Scientist: The target is the plasmid mobilization relaxosome protein MobC from Cyanophyceae: MPRKVQRTNTVAVRLTDDEKLDWDLKAHAAGLSISQLVRQAMERVRITNVGDRAIQIERTRQISKIGNNLNQIARWVNRYKTTANTVEVVTHLIAIEQALMALSEIKPKP

The starting minibinder is: SNPVMSPKEIVEALKKIKKQLEEFAKPFEKAKKENPDLKDQIDFIIYMIKRTIKTTDSIIKSVEAEI

Modelled complex:
Amino acid sequence: MPRKVQRTNTVAVRLTDDEKLDWDLKAHAAGLSISQLVRQAMERVRITNVGDRAIQIERTRQISKIGNNLNQIARWVNRYKTTANTVEVVTHLIAIEQALMALSEIKPKP
Amino acid sequence: SNPVMSPKEIVEALKKIKKQLEEFAKPFEKAKKENPDLKDQIDFIIYMIKRTIKTTDSIIKSVEAEI
Repeated sequence: MPRKVQRTNTVAVRLTDDEKLDWDLKAHAAGLSISQLVRQAMERVRITNVGDRAIQIERTRQISKIGNNLNQIARWVNRYKTTANTVEVVTHLIAIEQALMALSEIKPKP
Repeated sequence: SNPVMSPKEIVEALKKIKKQLEEFAKPFEKAKKENPDLKDQIDFIIYMIKRTIKTTDSIIKSVEAEI
């Protein structure tokens, strides 16, 4: 005999006719109720928490670095005067590229 | 410090960065025409802007895929 399990909470999901048919067919083929099918599926789901605060903090820092360097380039553009600032514009573009690459490396753990 | 951005806000910030980079190319193209003796230096700046736009776009797509 199965052990006693108490499930006192309900979750409701609205489905299209096609979704309902698909879920019914899957449950029937597996010999499961819809509730059992959903529970098994949820046990196998792997969620990468893209909202992870540490990741979002580090990504926000890189965005701020990019913004600061863009502001420096904008000062040169608004003056439109000399190419004596060519080295500084390139330096800020390099800093932007470095911040972009750092941002791309900040990922949720597998 | 700055407010922490959600993934959606990161994407929108990157799209704004891409647009700003696209706007920067125009005055450098004008400067190239007005300063033919500096063409190679200005071409390098324009090249770097275009490369940075492409990198930004790739990262936008990667972060969008996480959402």

Where do they meet?

Colleague: Two binder helices and an N-terminal loop cover a largely hydrophobic, helical face of MobC. It includes the target's Ile63, Ile66, Leu70 and Ile73 along one stretch and Val89, Val90, Leu93, Glu97 and Leu100 along another. Every structure and binding verdict here comes from computation, not measurement.

Scientist: In the binder's second helix, Arg51 grazes the target's Glu97, while Thr55 hydrogen-bonds to it and touches Leu100. What about Arg51→Glu with Thr55→His?

Colleague: That mutant is disfavored by the calculation. The binder adopts a different pose, with Glu51 lacking a steady partner and His55 against the target's Gln62, Lys65 and Ile66, hydrogen-bonding to Gln62. A negative charge near Glu97 may be repelled, but either replacement could be responsible.

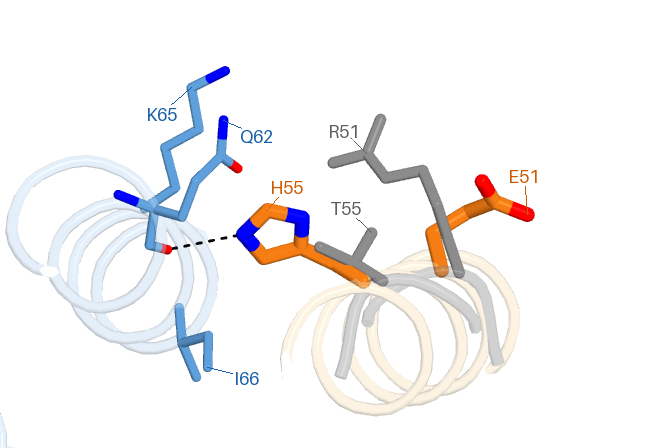
Thr55→His and Arg51→Glu, with the old binder overlaid on the new pose near Gln62, Lys65 and Ile66; old side chains are gray, new ones orange and target residues blue. Only one of the repeated predictions is pictured each time, with dashes for its possible hydrogen bonds; some don't hold up in repeat predictions, and the text doesn't count them.

Scientist: Suppose Thr55→Asn accompanies Ile45→His, where the isoleucine rests on the target's Thr86 and Val89?

Colleague: Computed binding goes down. His45 touches Val89 and Val90, and Asn55 keeps the Glu97 hydrogen bond but loses Leu100. The binder's Phe28 also leaves Val77. Both new residues are polar, probably a poor match for these greasy surfaces.

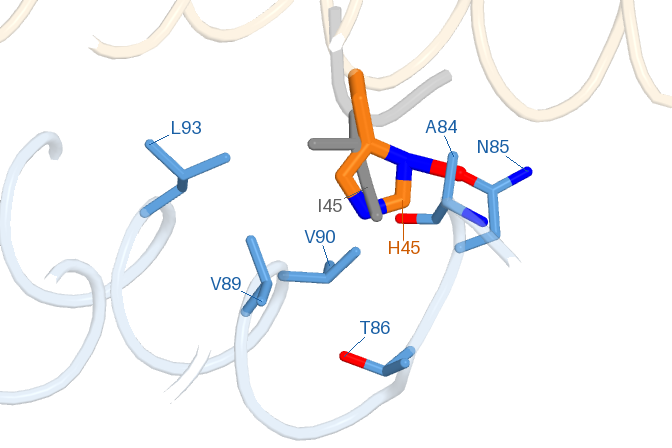
Ile45→His beside the target's Thr86, Val89, Val90 and Leu93.

Scientist: In the loop, Met5 touches the target's Ile63 and makes a backbone hydrogen bond to Thr60. In the second helix, Gln41 meets Thr86. How do Met5→Leu and Gln41→Glu fare?

Colleague: They rank about level with the start, which remains the current lead. Both keep their partners, and Leu5 also leans on Thr60. A backbone hydrogen bond needs no particular side chain, which may explain the tolerance.

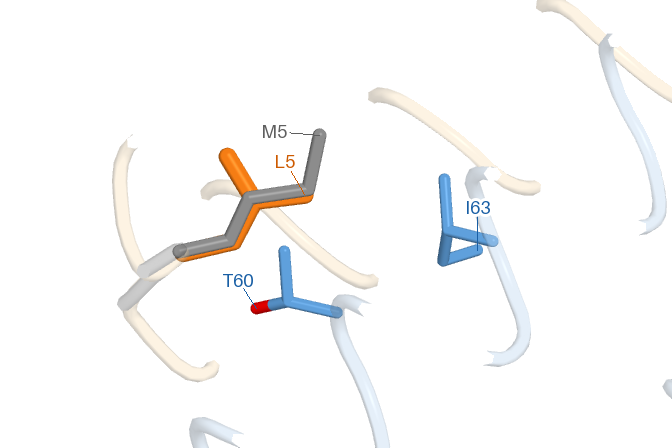
Met5→Leu near the target's Thr60 and Ile63.

Scientist: And Met5→Leu with Thr52→Leu, replacing a second-helix threonine that hydrogen-bonds to the target's Glu97?

Colleague: This mutant outperforms the start in silico and becomes the current lead, carrying both replacements forward. Leu52 gives up the hydrogen bond but nestles among Leu93, Ile96, Glu97 and Leu100, while the binder's Ile45 gains Val90 and Leu93. Since Leu5 made little difference in its earlier pairing, filling this hydrophobic patch is the likelier cause.

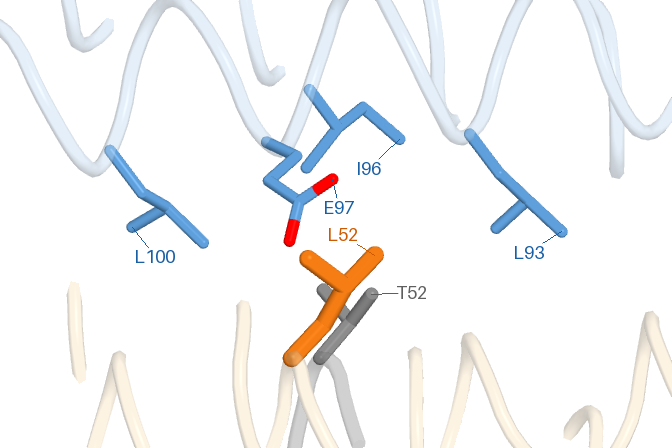
Thr52→Leu among the target's Leu93, Ile96, Glu97 and Leu100.

Scientist: Val4 in the loop touches the target's Gln56 and Ile57, and Met48 in the second helix covers Leu93 and Ile94. What of Val4→Ile with Met48→Leu?

Colleague: The ranking hardly moves, so the current lead stays. Ile4 keeps both partners, and Leu48 holds only Leu93, suggesting that the Ile94 contact is dispensable.

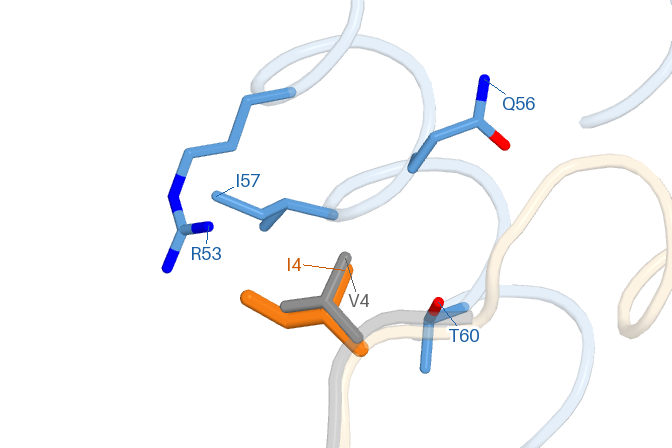
Val4→Ile near the target's Arg53, Gln56, Ile57 and Thr60.

Scientist: Leu52 occupies that patch, and Thr55 now touches just the target's Leu100. What happens with Leu52→Trp and Thr55→Trp?

Colleague: The mutant scores far below the current lead. Trp52 keeps the leucine's partners and hydrogen-bonds to Glu97, while Trp55 spans Leu100, Met101 and Ser104. The first helix gains contacts with Ile63, but its Ile17 and Gln20 lose Leu70, and Pro27 loses Val77. Two bulky rings may disturb how the helices sit, though neither can be blamed alone.

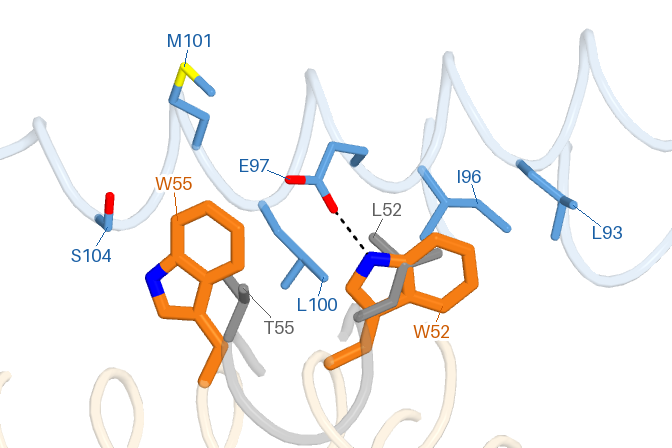
Leu52→Trp and Thr55→Trp against the target's Leu93, Ile96, Glu97, Leu100, Met101 and Ser104.

Scientist: Ala31, in the first helix, touches the target's Tyr80. What if Ala31→Ile joins Thr55→Met, beside Leu100?

Colleague: The calculation favors it, and both replacements enter the current lead. Ile31 stays against Tyr80, and Met55 lies across Glu97, Leu100 and Met101. The binder's Ile10 gains Ile63 and its Ile59 gains Leu103, though Phe24 loses Leu70. Flexible, nonpolar methionine may fit where polar or bulky residues struggle, but isoleucine's larger surface against the tyrosine could matter too.

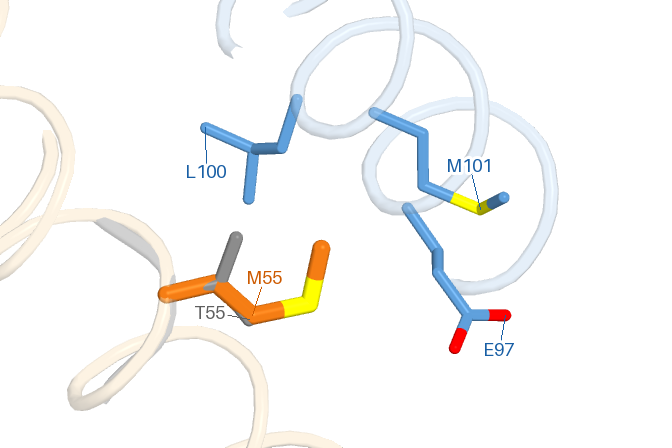
Thr55→Met beside the target's Glu97, Leu100 and Met101.

Scientist: In the second helix, Ile49 meets the target's Leu93 and Val63 just brushes its Arg59. Do Ile49→Leu and Val63→Ala matter?

Colleague: Computed binding is essentially unchanged, and neither is kept. Leu49 still covers Leu93, and Ala63 has no steady partner, so an equivalent hydrophobe and a trimmed edge both seem acceptable.

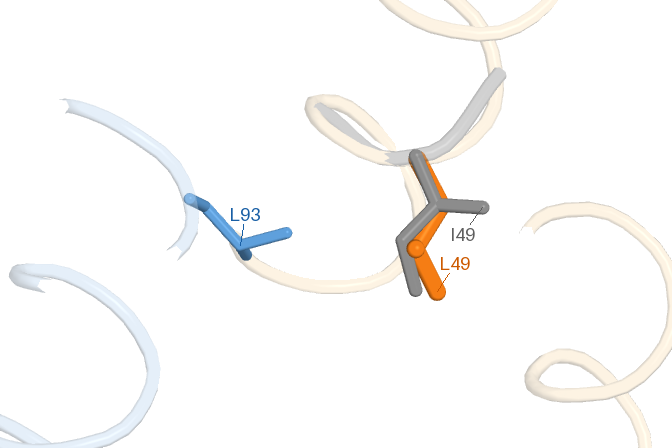
Ile49→Leu against the target's Leu93.

Scientist: What about Val4→Ile, by the target's Gln56 and Ile57, with Pro7→Lys, where the first-helix proline touches Gln56?

Colleague: It roughly ties with the current lead and is set aside. Ile4 adds Arg53 and the binder's Leu5 gains a backbone hydrogen bond to Gln56, while Lys7 only skims Gln56 and Arg59. Small gains and losses may cancel.

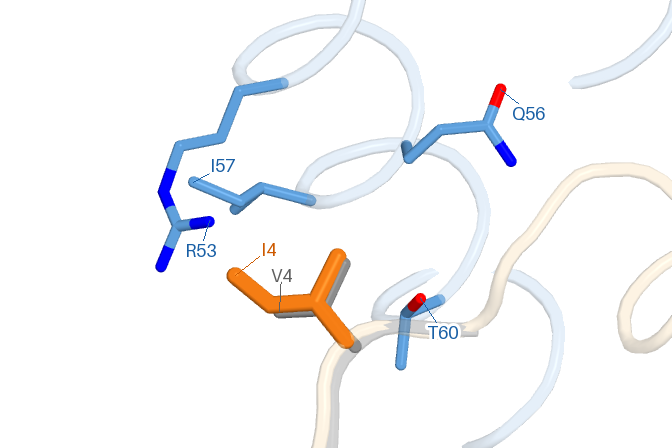
Val4→Ile beside the target's Arg53, Gln56, Ile57 and Thr60.

Scientist: Along the first helix, Ile10 touches the target's Arg59 and Ile63, and Ile17 touches its Ile66 and Leu70. How does Ile10→Phe with Ile17→Ala rank?

Colleague: About the same, leaving the current lead in place. Phe10 also reaches Leu103, which the binder's Ile59 loses, and Ala17 nearly lets go of both partners. The ring may compensate, or position 17 may contribute little.

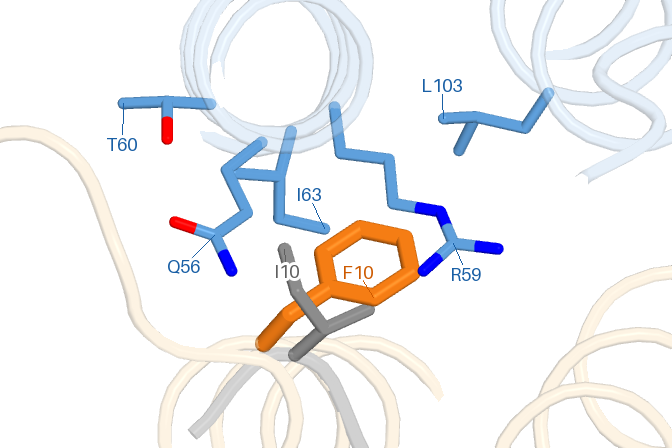
Ile10→Phe near the target's Arg59, Ile63 and Leu103.

Scientist: And Ile17→Glu at that spot, plus Ile45→Leu, where the isoleucine covers the target's Thr86, Val89, Val90 and Leu93?

Colleague: It scores alongside the current lead without displacing it. Leu45 preserves those contacts. Glu17 still lies on Ile66 and Leu70 and hydrogen-bonds to the backbone of the target's Gly67, perhaps offsetting the cost of a charge there.

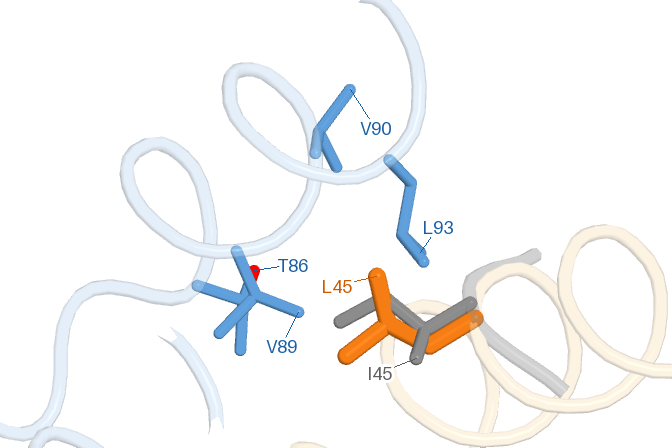
Ile45→Leu among the target's Thr86, Val89, Val90 and Leu93.

Scientist: In the loop, Asn2 and Pro3 only graze the target's Ser64 and Thr60, respectively. What do Asn2→Ser and Pro3→Glu do?

Colleague: The calculation is indifferent, so neither carries forward. Ser2 has no steady contact and Glu3 remains marginal at Thr60. This tip probably contributes little.

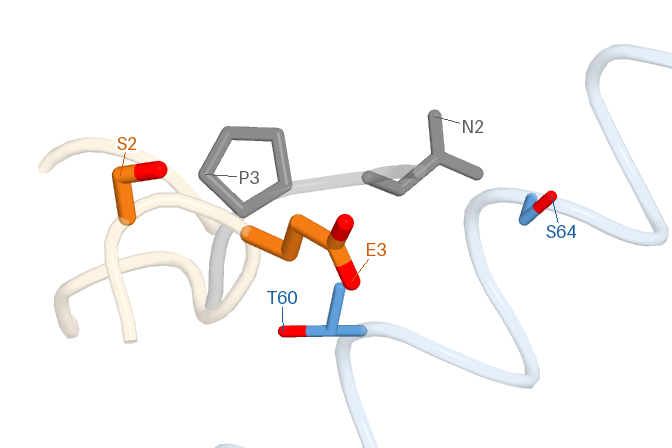
Pro3→Glu and Asn2→Ser near the target's Thr60 and Ser64.

Scientist: What about Ile10→Val and Ile17→Val, shortening the residues over the target's Arg59, Ile63, Ile66 and Leu70?

Colleague: Predicted binding holds steady, and the current lead stands. Both valines keep the same partners, so the extra carbons appear unnecessary.

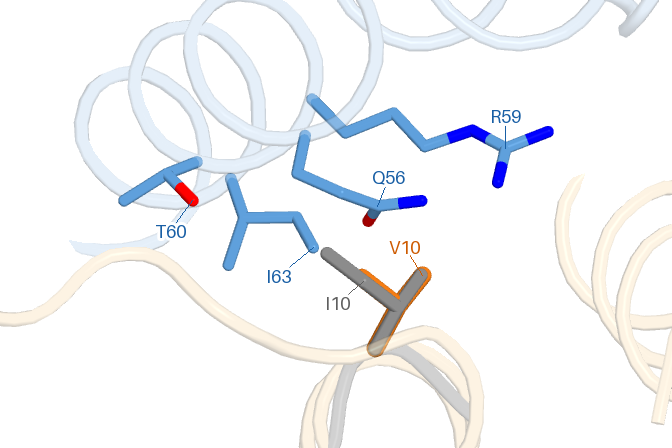
Ile10→Val near the target's Gln56, Arg59, Thr60 and Ile63.

Scientist: Asn35, between the helices, brushes the target's Tyr80, and the binder's Ile59 touches Leu100, Leu103 and Ser104. How about Asn35→His with Ile59→Val?

Colleague: That mutant ranks neither better nor worse to any real degree, and is dropped. His35 settles against Tyr80 while Val59 loses Leu100, possibly an even trade.

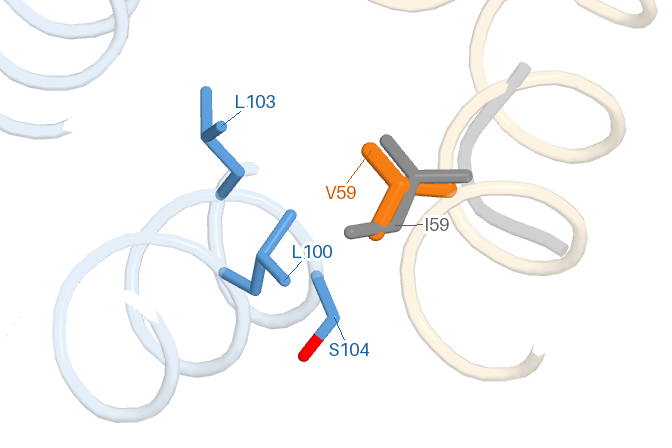
Ile59→Val beside the target's Leu100, Leu103 and Ser104.

Scientist: Phe24, in the first helix, rests on the target's Ile73 and Ala74. What if Phe24→Met comes with Val4→Gln, next to Gln56 and Ile57?

Colleague: It performs much like the current lead in silico, so nothing changes. Gln4 keeps both partners and adds Arg53, and Met24 covers Leu70 and Ile73. An aromatic ring seems optional there.

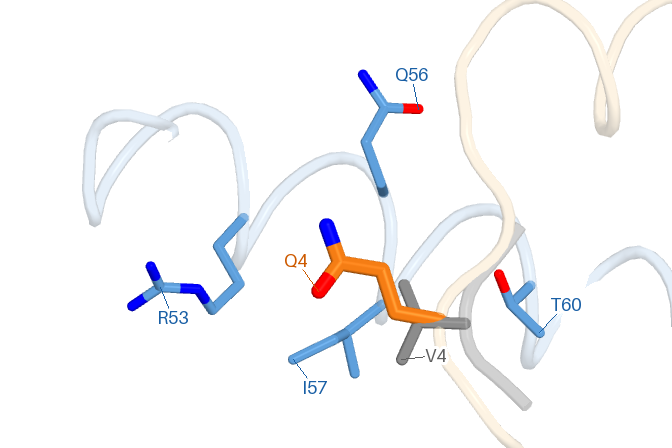
Val4→Gln near the target's Arg53, Gln56, Ile57 and Thr60.

Scientist: Leu14, in the first helix, touches the target's Ile63. How does Leu14→Met fare with Pro3→His, on the fringe by Thr60?

Colleague: The scores are comparable, and the current lead remains. His3 stays peripheral, while Met14 keeps Ile63 and extends to Leu103. The contacts don't explain why that extra reach brings no predicted gain.

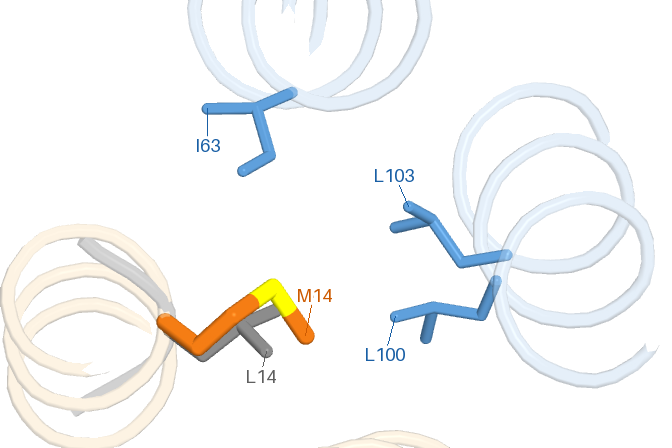
Leu14→Met near the target's Ile63, Leu100 and Leu103.

Scientist: And Val4→Ser, at the target's Gln56 and Ile57, with Ile17→Leu, over its Ile66 and Leu70?

Colleague: Computed binding stays about where it is, and neither is adopted. Leu17 keeps both partners, whereas Ser4 has no steady contact, implying that position 4 adds little.

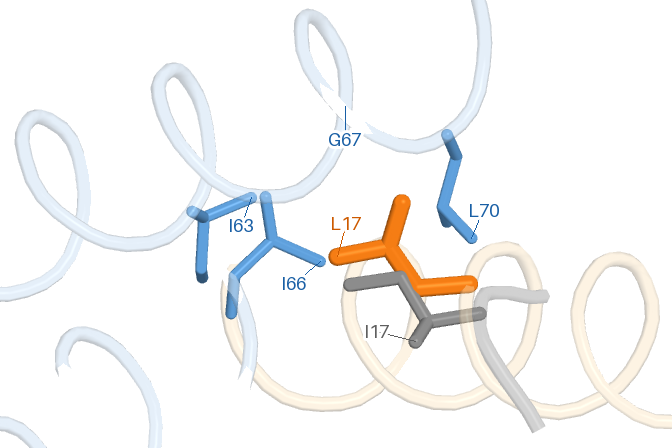
Ile17→Leu near the target's Ile63, Ile66, Gly67 and Leu70.

Scientist: Which design comes out best overall?

Colleague: The one carrying Met5→Leu, Ala31→Ile, Thr52→Leu and Thr55→Met, which ranks better than the start and has a confidently predicted interface: SNPVLSPKEIVEALKKIKKQLEEFAKPFEKIKKENPDLKDQIDFIIYMIKRLIKMTDSIIKSVEAEI

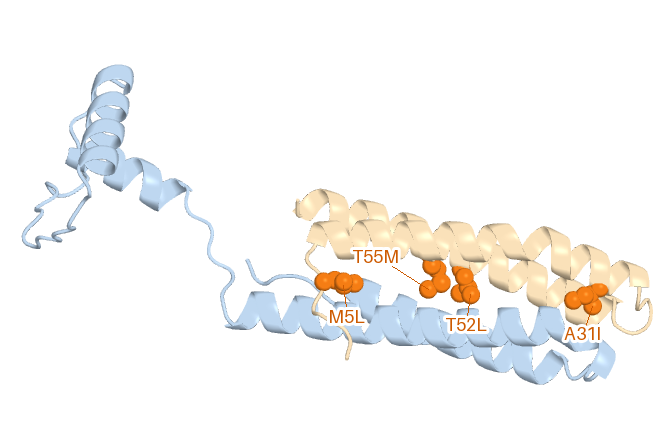
The whole final complex, with the target pale blue, the binder pale orange and side chains differing from the start as orange spheres.

Scientist: So what does this target want from a binder?

Colleague: The predictions favor medium-sized hydrophobic side chains along the second helix: leucine at 52 amid the target's Leu93, Ile96 and Leu100, methionine at 55 over Leu100 and Met101, and isoleucine or leucine at 45 and 49 around Leu93. Isoleucine at 31 against Tyr80 shares the credit with Met55. The binder's Arg51 and Glu66 form modelled salt bridges with the target's Glu97 and Arg59, respectively.

The first helix supplies a broad hydrophobic face, including Phe28 against the target's Trp76 and Val77. It tolerates the replacements tried at 10, 14, 17 and 24, and loop positions 2 to 4 are similarly forgiving.

The combinations to avoid, according to the predictions, are tryptophans at both 52 and 55, His45 with Asn55, and Glu51 with His55. Overall, the calculation appears to prefer a snug nonpolar fit around the target's Leu93 and Leu100 to either sheer bulk or a hydrogen bond to Glu97.